Biochemist: The target is a MaoC family dehydratase from Pseudomonadota: MDADTVLEPRSLFFEDLAIGMSESLQRTVTDAAVRAFAEVSGDRNPIHLDADYAAGTLFKSRIAHGVFTASLISAVLGMRLPGPGVIYFSQTLNFRGPVRIGDVVHVRLEIAELMPEKCRARIACTCTVAGEVVLDGDAWVKVPSRLPKPDAPKPDAPKPGAPKA

The starting design is an 89-residue minibinder: GGLTPEELLEMNYKLMGGNAKIARVNLYIYLSANEKVLREYFSEMSIEDLKEAIEDIKEIIKKYPKAKETKKVLKIAEEVLKEKEKKQQ

Predicted starting complex, target first:
């Protein structure tokens, strides 16, 4: 049995981010988690909570709320990439397949675009179950900066191709 | 005081597990906060180094084709290369 990821908080500033930088988590979808999400959200649709009802649907068993799966993206953003200090202001979501009780969701976030003028990043988000994509989308975040915007390069600026040795 | 381009490159190189290509492209993206700064940075490169930078940027665009900011960096690099090649002739 694989262990769920325990996220330790770590804050990054904008200047710490790079295209291709990634972070992941693994989370098992439990009956308790789905019921807690239904309570918090108010979404008590029987497709999520009632096994007999769900058995009679196209899905044939209970499924997690699509947005429960999406909430795991928020965990990675808020805890690690970029972590505390982030302003999470936009999210697209494409629901590609069902997530069932007992499934293990793998969440991967990857920096896909940096906009240094406004210290914003676009983060490509992918959730998979058993190697199949069940959710994908893009998050836009604003990230605190530790630095002023860069000045014009000095005459002795290093050549491309560094660092060496 | 902020980080110099050299310090940003070194920091990014370490963060990306020693991938020098992606570290260099991330530096160009960071510098693009001010287009004049980025153009000056590319202008100080040799033609050979700038051509290598352009190929590195193109490779990153292949992987992240929706990234408008990275495409802007490519356009600026290509404009500077054209200017430098014209002056060489």
């Amino acid at each position: 049995m694989d262990a769920d990821t325990v996220l330790e908080p770590r804050s990054l500033f904008f200047e710490d981010l790079a295209i291709g930088m990634s972070e992941s988590l693994q989370r098992t979808v439990t009956d308790a988690a789905v019921r807690a999400f239904a309570e918090v959200s108010g979404d008590r649709n029987p497709i999520h909570l009632d096994a007999d009802y769900a058995a009679g649907t196209l899905f044939k068993s209970r499924i997690a709320h699509g947005v429960f799966t999406a909430s795991l993206i928020s965990a990675v953003l808020g805890m690690r990439l970029p972590g505390p200090g982030v302003i999470y202001f936009s999210q697209t979501l494409n629901f590609r397949g069902p997530v069932r009780i007992g499934d293990v969701v793998h969440v991967r976030l990857e920096i896909a675009e940096l906009m240094p003028e406004k210290c914003r990043a676009r983060i490509a988000c992918t959730c998979t179950v058993a190697g199949e994509v069940v959710l994908d989308g893009d998050a836009w975040v604003k990230v605190p900066s530790r630095l002023p915007k860069p000045d014009a390069p000095k005459p002795d600026a290093p050549k491309p191709g560094a660092p060496k040795a | 005081g902020g980080l110099t381009p050299e310090e940003l490159l070194e920091m990014n190189y370490k963060l990306m597990g020693g991938n020098a290509k992606i570290a260099r492209v991330n530096l160009y993206i960071y510098l693009s906060a001010n287009e004049k700064v980025l153009r000056e940075y590319f202008s100080e490169m040799s033609i050979e180094d700038l051509k290598e930078a352009i190929e590195d940027i193109k490779e990153i665009i292949k992987k992240y084709p929706k990234a408008k900011e990275t495409k802007k960096v490519l356009k600026i690099a290509e404009e500077v290369l054209k200017e430098k090649e014209k002056k060489q002739q």

Where does it sit?

Structural biologist: Across target residues F14 to M21, the strand and loop from E110 to E117, and the proline-rich C-terminal tail. All structures and binding effects here are computed rather than measured.

Biochemist: Each trial is compared with the parent, the best design so far. Would N26K in the binder make the complex more or less stable?

Structural biologist: Less stable, by prediction. N26, in helix 2, rests against target A18 and I19 and hydrogen-bonds to the I19 backbone. With lysine, no reliable pose emerges. A long, charged chain probably suits this close approach poorly.

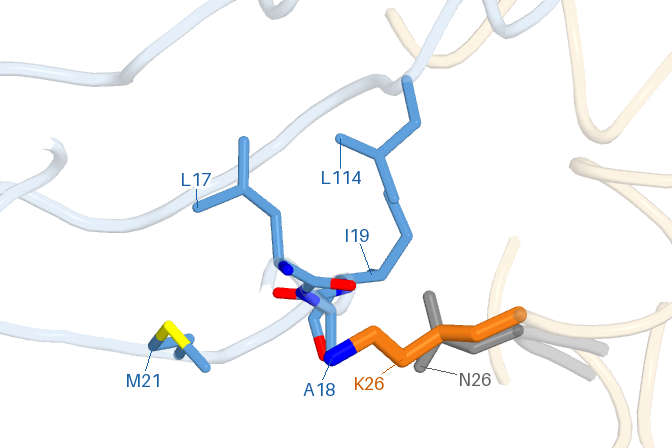
N26K overlaid on the parent's pose near target A18 and I19, with the old side chain gray, the new one orange and target residues blue. Each close-up shows one of several predicted models, with close polar atoms joined by dashes; only those that persist from model to model count as bonds in the text.

Biochemist: Does N26Q make the binder stickier?

Structural biologist: No, it is predicted to be less sticky, again with an uncertain pose. Glutamine keeps the amide but adds a carbon, suggesting that reach matters for the bond to target I19.

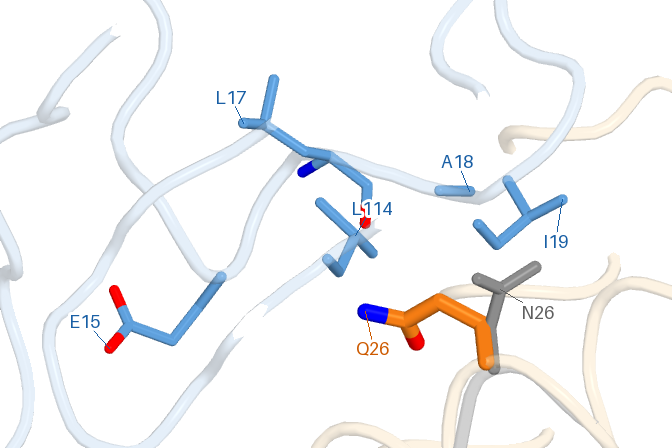
N26Q overlaid on the parent's pose near target L17, A18 and I19.

Biochemist: Can I order L3F, E10L and Y64V together without losing binding?

Structural biologist: No, predicted binding drops, and the placement is unclear. Binder L3 and E10 only graze target L147 and P163, respectively. Y64, in a loop, lies against target I19, E110 and A112 and hydrogen-bonds to E110. Valine lacks both ring and hydroxyl, making it my suspect, though the swaps aren't separated.

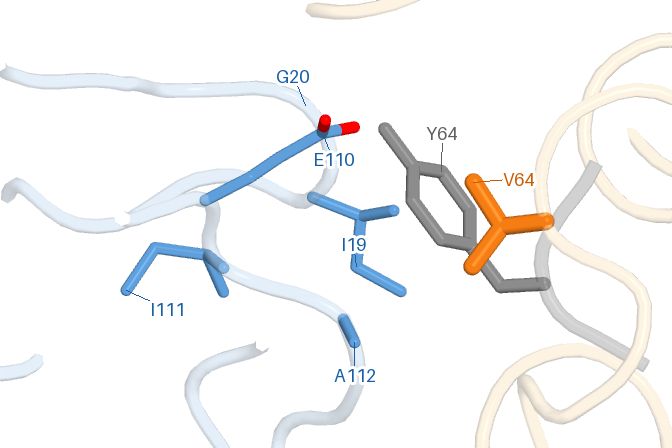
Y64V near target I19, E110 and A112.

Biochemist: Should L9V go into affinity maturation?

Structural biologist: No, it is expected to undermine binding. L9, in helix 1, meets P163 in the target's tail, and the variant has no dependable pose. Valine is shorter and less comfortable in helices; either could matter.

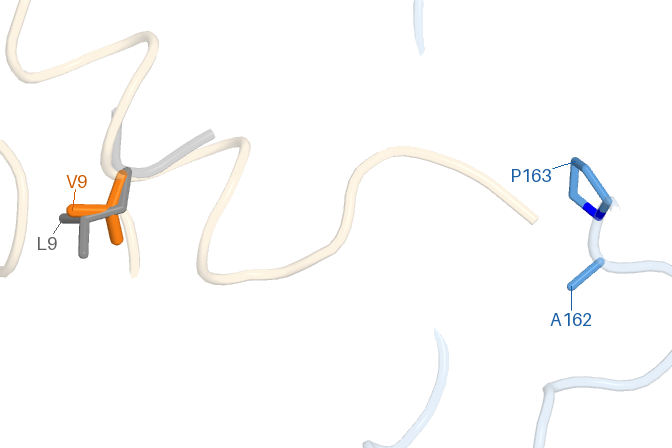
L9V near target A162 and P163.

Biochemist: Would M45L bind any differently from the parent?

Structural biologist: Essentially no differently in the predictions, so M45 stays. This loop methionine touches target P160, whereas leucine finds no lasting contact. Binder K66 also stops leaning on target R122. Apparently neither contact contributes much here.

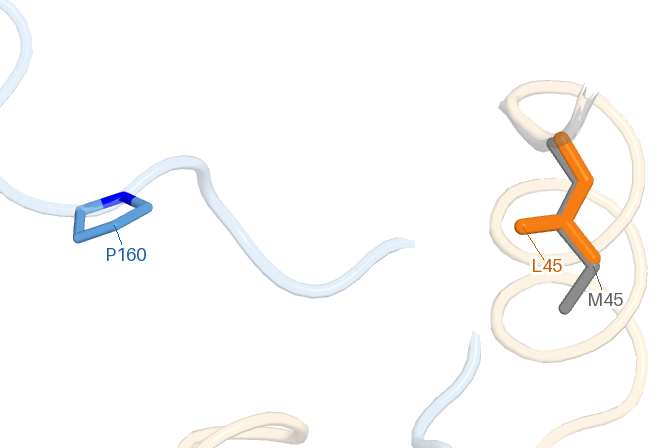
M45L near target P160.

Biochemist: Is N12H deleterious?

Structural biologist: No, it is predicted to be advantageous and joins the parent. N12, in helix 1, only brushes target L17 and A18, while histidine hydrogen-bonds to the backbone of target E15. Its ring probably reaches where the shorter amide cannot, outweighing binder L8's lost contact with E15.

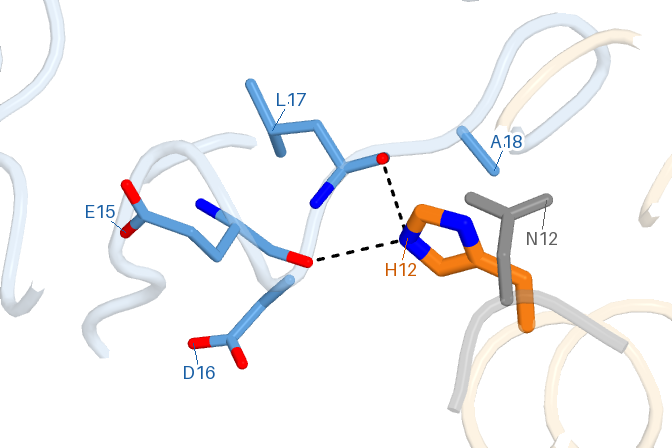
N12H beside target E15 through A18.

Biochemist: With L15N, is the complex more or less stable?

Structural biologist: More stable, as modelled, so it carries forward. Along the same helix, leucine now scarcely reaches target D16 and M21. Asparagine hydrogen-bonds to the D16 backbone and settles against M21, so a polar group seems to serve this spot better. Binder L3 also gains contact with target E15, and N26 with I19.

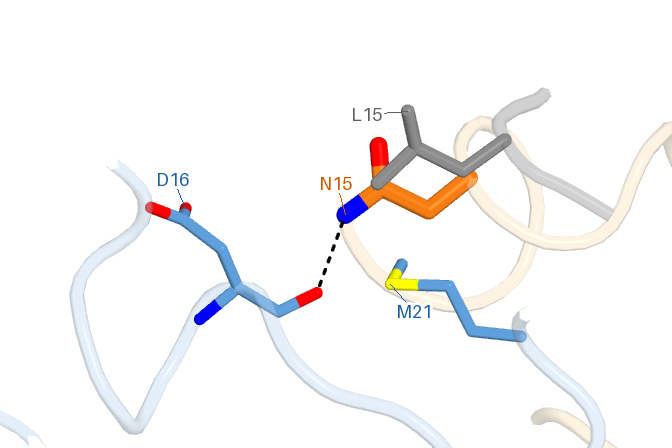
L15N beside target D16 and M21.

Biochemist: Does P5S make it stickier?

Structural biologist: No, less sticky by prediction, so it is set aside. P5, at the start of helix 1, has no consistent target contact, and serine just skims target P153 and K154. Binder Y13 and R24 gain contacts with target P163 and P160, so the contacts don't explain the drop.

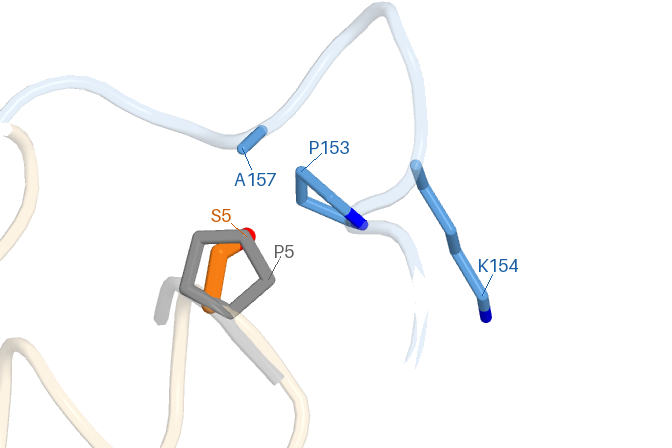
P5S near target P153, K154 and A157.

Biochemist: Can I order P5S with E69T and T70M without losing binding?

Structural biologist: Yes, predicted binding improves, and all three enter the parent. In helix 5, E69 touches target L114 and M115 and bonds through its backbone to E113; threonine instead hydrogen-bonds to the L114 backbone. Position 70 grazes target I19 before and after, and S5 grazes P153. The pose shifts, with binder H12 meeting target A18 and binder K72 forming a salt bridge with target E117.

Since P5S alone fares worse, the helix 5 swaps presumably help, separately, jointly or through the serine.

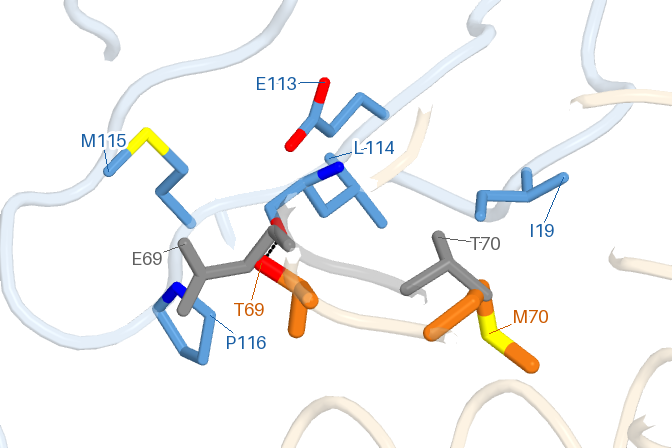
E69T and T70M near target I19 and E113 through P116.

Biochemist: Should S5P, N26M and K66N go into maturation together?

Structural biologist: No, they are predicted to undermine binding severely, leaving no trustworthy pose. S5 has only its light touch on target P153 to lose. But methionine cannot reproduce N26's side-chain hydrogen bonding at target I19, and asparagine removes the charge behind loop residue K66's salt bridge to target D138. Those losses could outweigh any relief from K66's repulsion by nearby target R122.

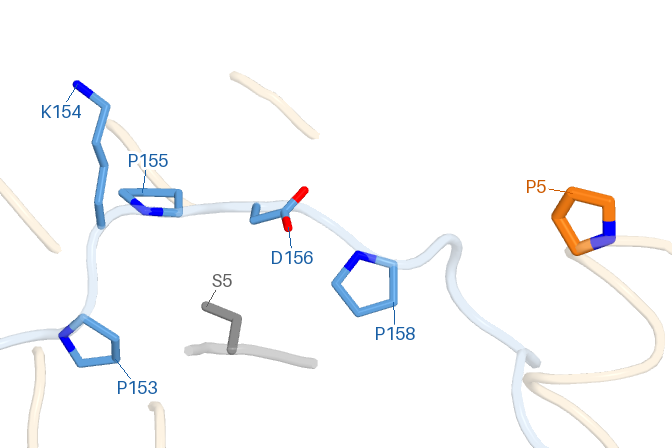
S5P overlaid on the parent's pose near target P153 through D156.

Biochemist: Would E6S with M45F bind any differently?

Structural biologist: Yes, more strongly in the predictions, and both are kept. E6 hardly touches target P158, whereas serine hydrogen-bonds to target D156 through both side chain and backbone. Removing a negative charge near that aspartate may also help. M45, by now without a stable contact, becomes a ring lying against target K159 and P160.

Binder L3 and S5 gain backbone bonds to the target K154 backbone, and T4 bonds to D156, although K72's salt bridge goes. Both swaps plausibly secure the tail, so neither gets sole credit.

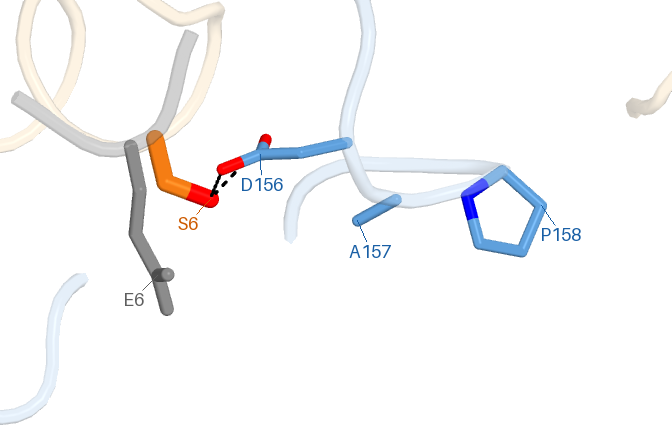
E6S beside target D156, A157 and P158.

Biochemist: Is the combination of L8M, A33K and K68M deleterious?

Structural biologist: Yes, strongly so by prediction, and the pose is unresolved. Binder L8 contacts target P153. K68 bonds to target E113 through its backbone, which methionine could in principle preserve. A33, in helix 2, nestles against target P116, E117 and A152, so crowding by lysine is plausible, but untested alone.

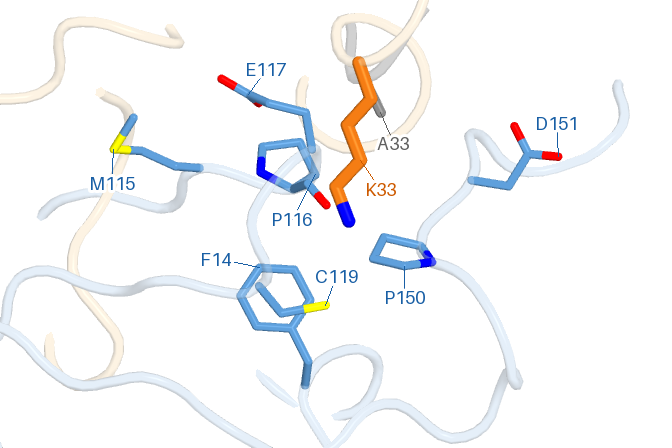
A33K overlaid on the parent's pose near target P116, E117 and P150.

Biochemist: Would Y13K, Y30T and M70L make the complex more or less stable?

Structural biologist: Far less stable, as computed. Binder Y30, in helix 2, hydrogen-bonds to the backbones of target F14 and L17 and touches F14, E15, L114 and P153. Threonine retains only P153, its hydroxyl presumably too close to the helix to bridge the gap. K13 loses tyrosine's contact with target P163, while L70 keeps methionine's with I19. That points toward the tyrosines without separating them.

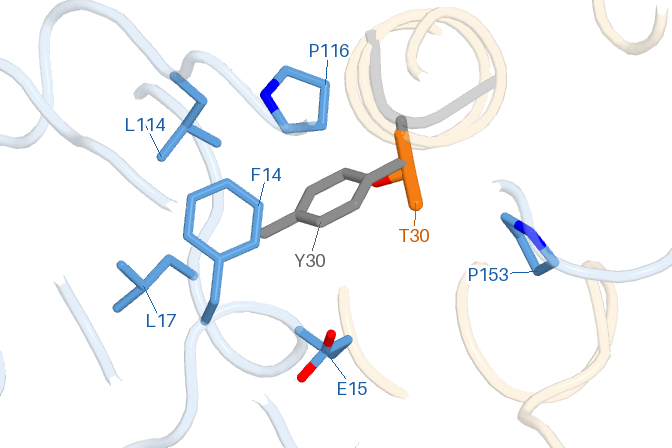
Y30T near target F14, E15, L17, L114 and P153.

Biochemist: Do N26A and Y64N together make it stickier?

Structural biologist: No, predicted binding is much weaker, with no convincing pose. Alanine has no side-chain partner for the target I19 backbone, and asparagine lacks tyrosine's reach across I19, E110 and A112. Both binder positions contact I19, so that patch may lose support from two sides.

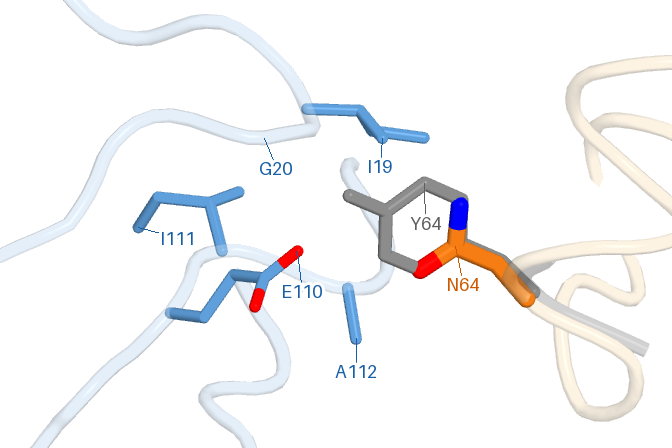
Y64N overlaid on the parent's pose near target I19, E110 and A112.

Biochemist: Can I order E10M without losing binding?

Structural biologist: No, expect a large drop. Neither side chain at this helix 1 position holds a target contact, yet the pose shifts. Binder L3 loses target E15 and its bond to K154, and T4 loses D156. New contacts from binder L8, I29 and V37 to target L147, L114 and P150, respectively, apparently don't compensate. Why the binder moves is unexplained.

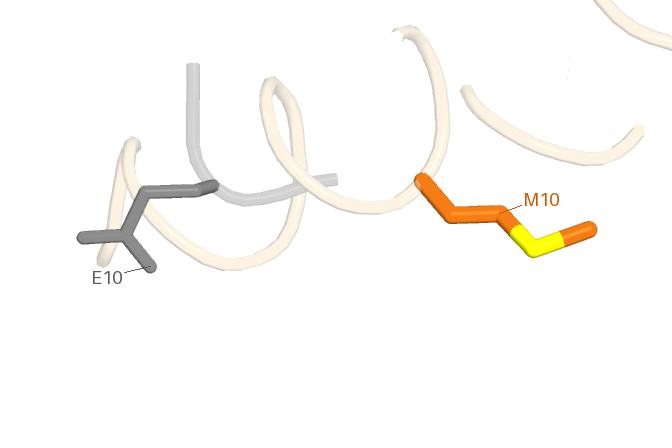
E10M, with the parent overlaid on the variant's pose and no target residue close enough to draw.

Biochemist: Which design comes out best?

Structural biologist: The one carrying P5S, E6S, N12H, L15N, M45F, E69T and T70M, with a confidently modelled interface and far better predicted binding than the start: GGLTSSELLEMHYKNMGGNAKIARVNLYIYLSANEKVLREYFSEFSIEDLKEAIEDIKEIIKKYPKAKTMKKVLKIAEEVLKEKEKKQQ

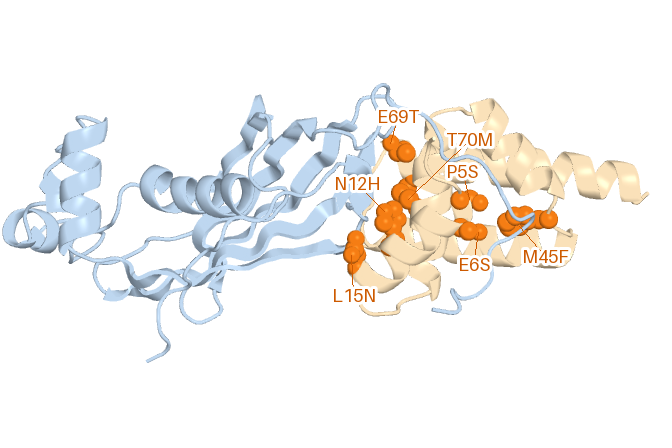
The final complex, with the target pale blue, the binder pale orange and side chains that differ from the start as orange spheres.

Biochemist: So what does this target want?

Structural biologist: The predictions favor polar side chains that reach its backbone from F14 to I19: binder H12, N15, N26 and Y30. On the neighboring patch, they favor Y64 against target E110 and A112, a positive K66 opposite D138, and T69 at the L114 backbone. For the tail, they favor small hydroxyl residues at binder positions 4 to 6 near D156, with L9, Y13 and F45 against the prolines. Many of these preferences rest on grouped swaps or contacts alone.

Avoid lengthening N26, shortening L9 to valine, adding P5S by itself, or putting methionine at position 10 despite its lack of contacts. More tentatively, keep A33 small and avoid replacing the tyrosines at 13, 30 and 64.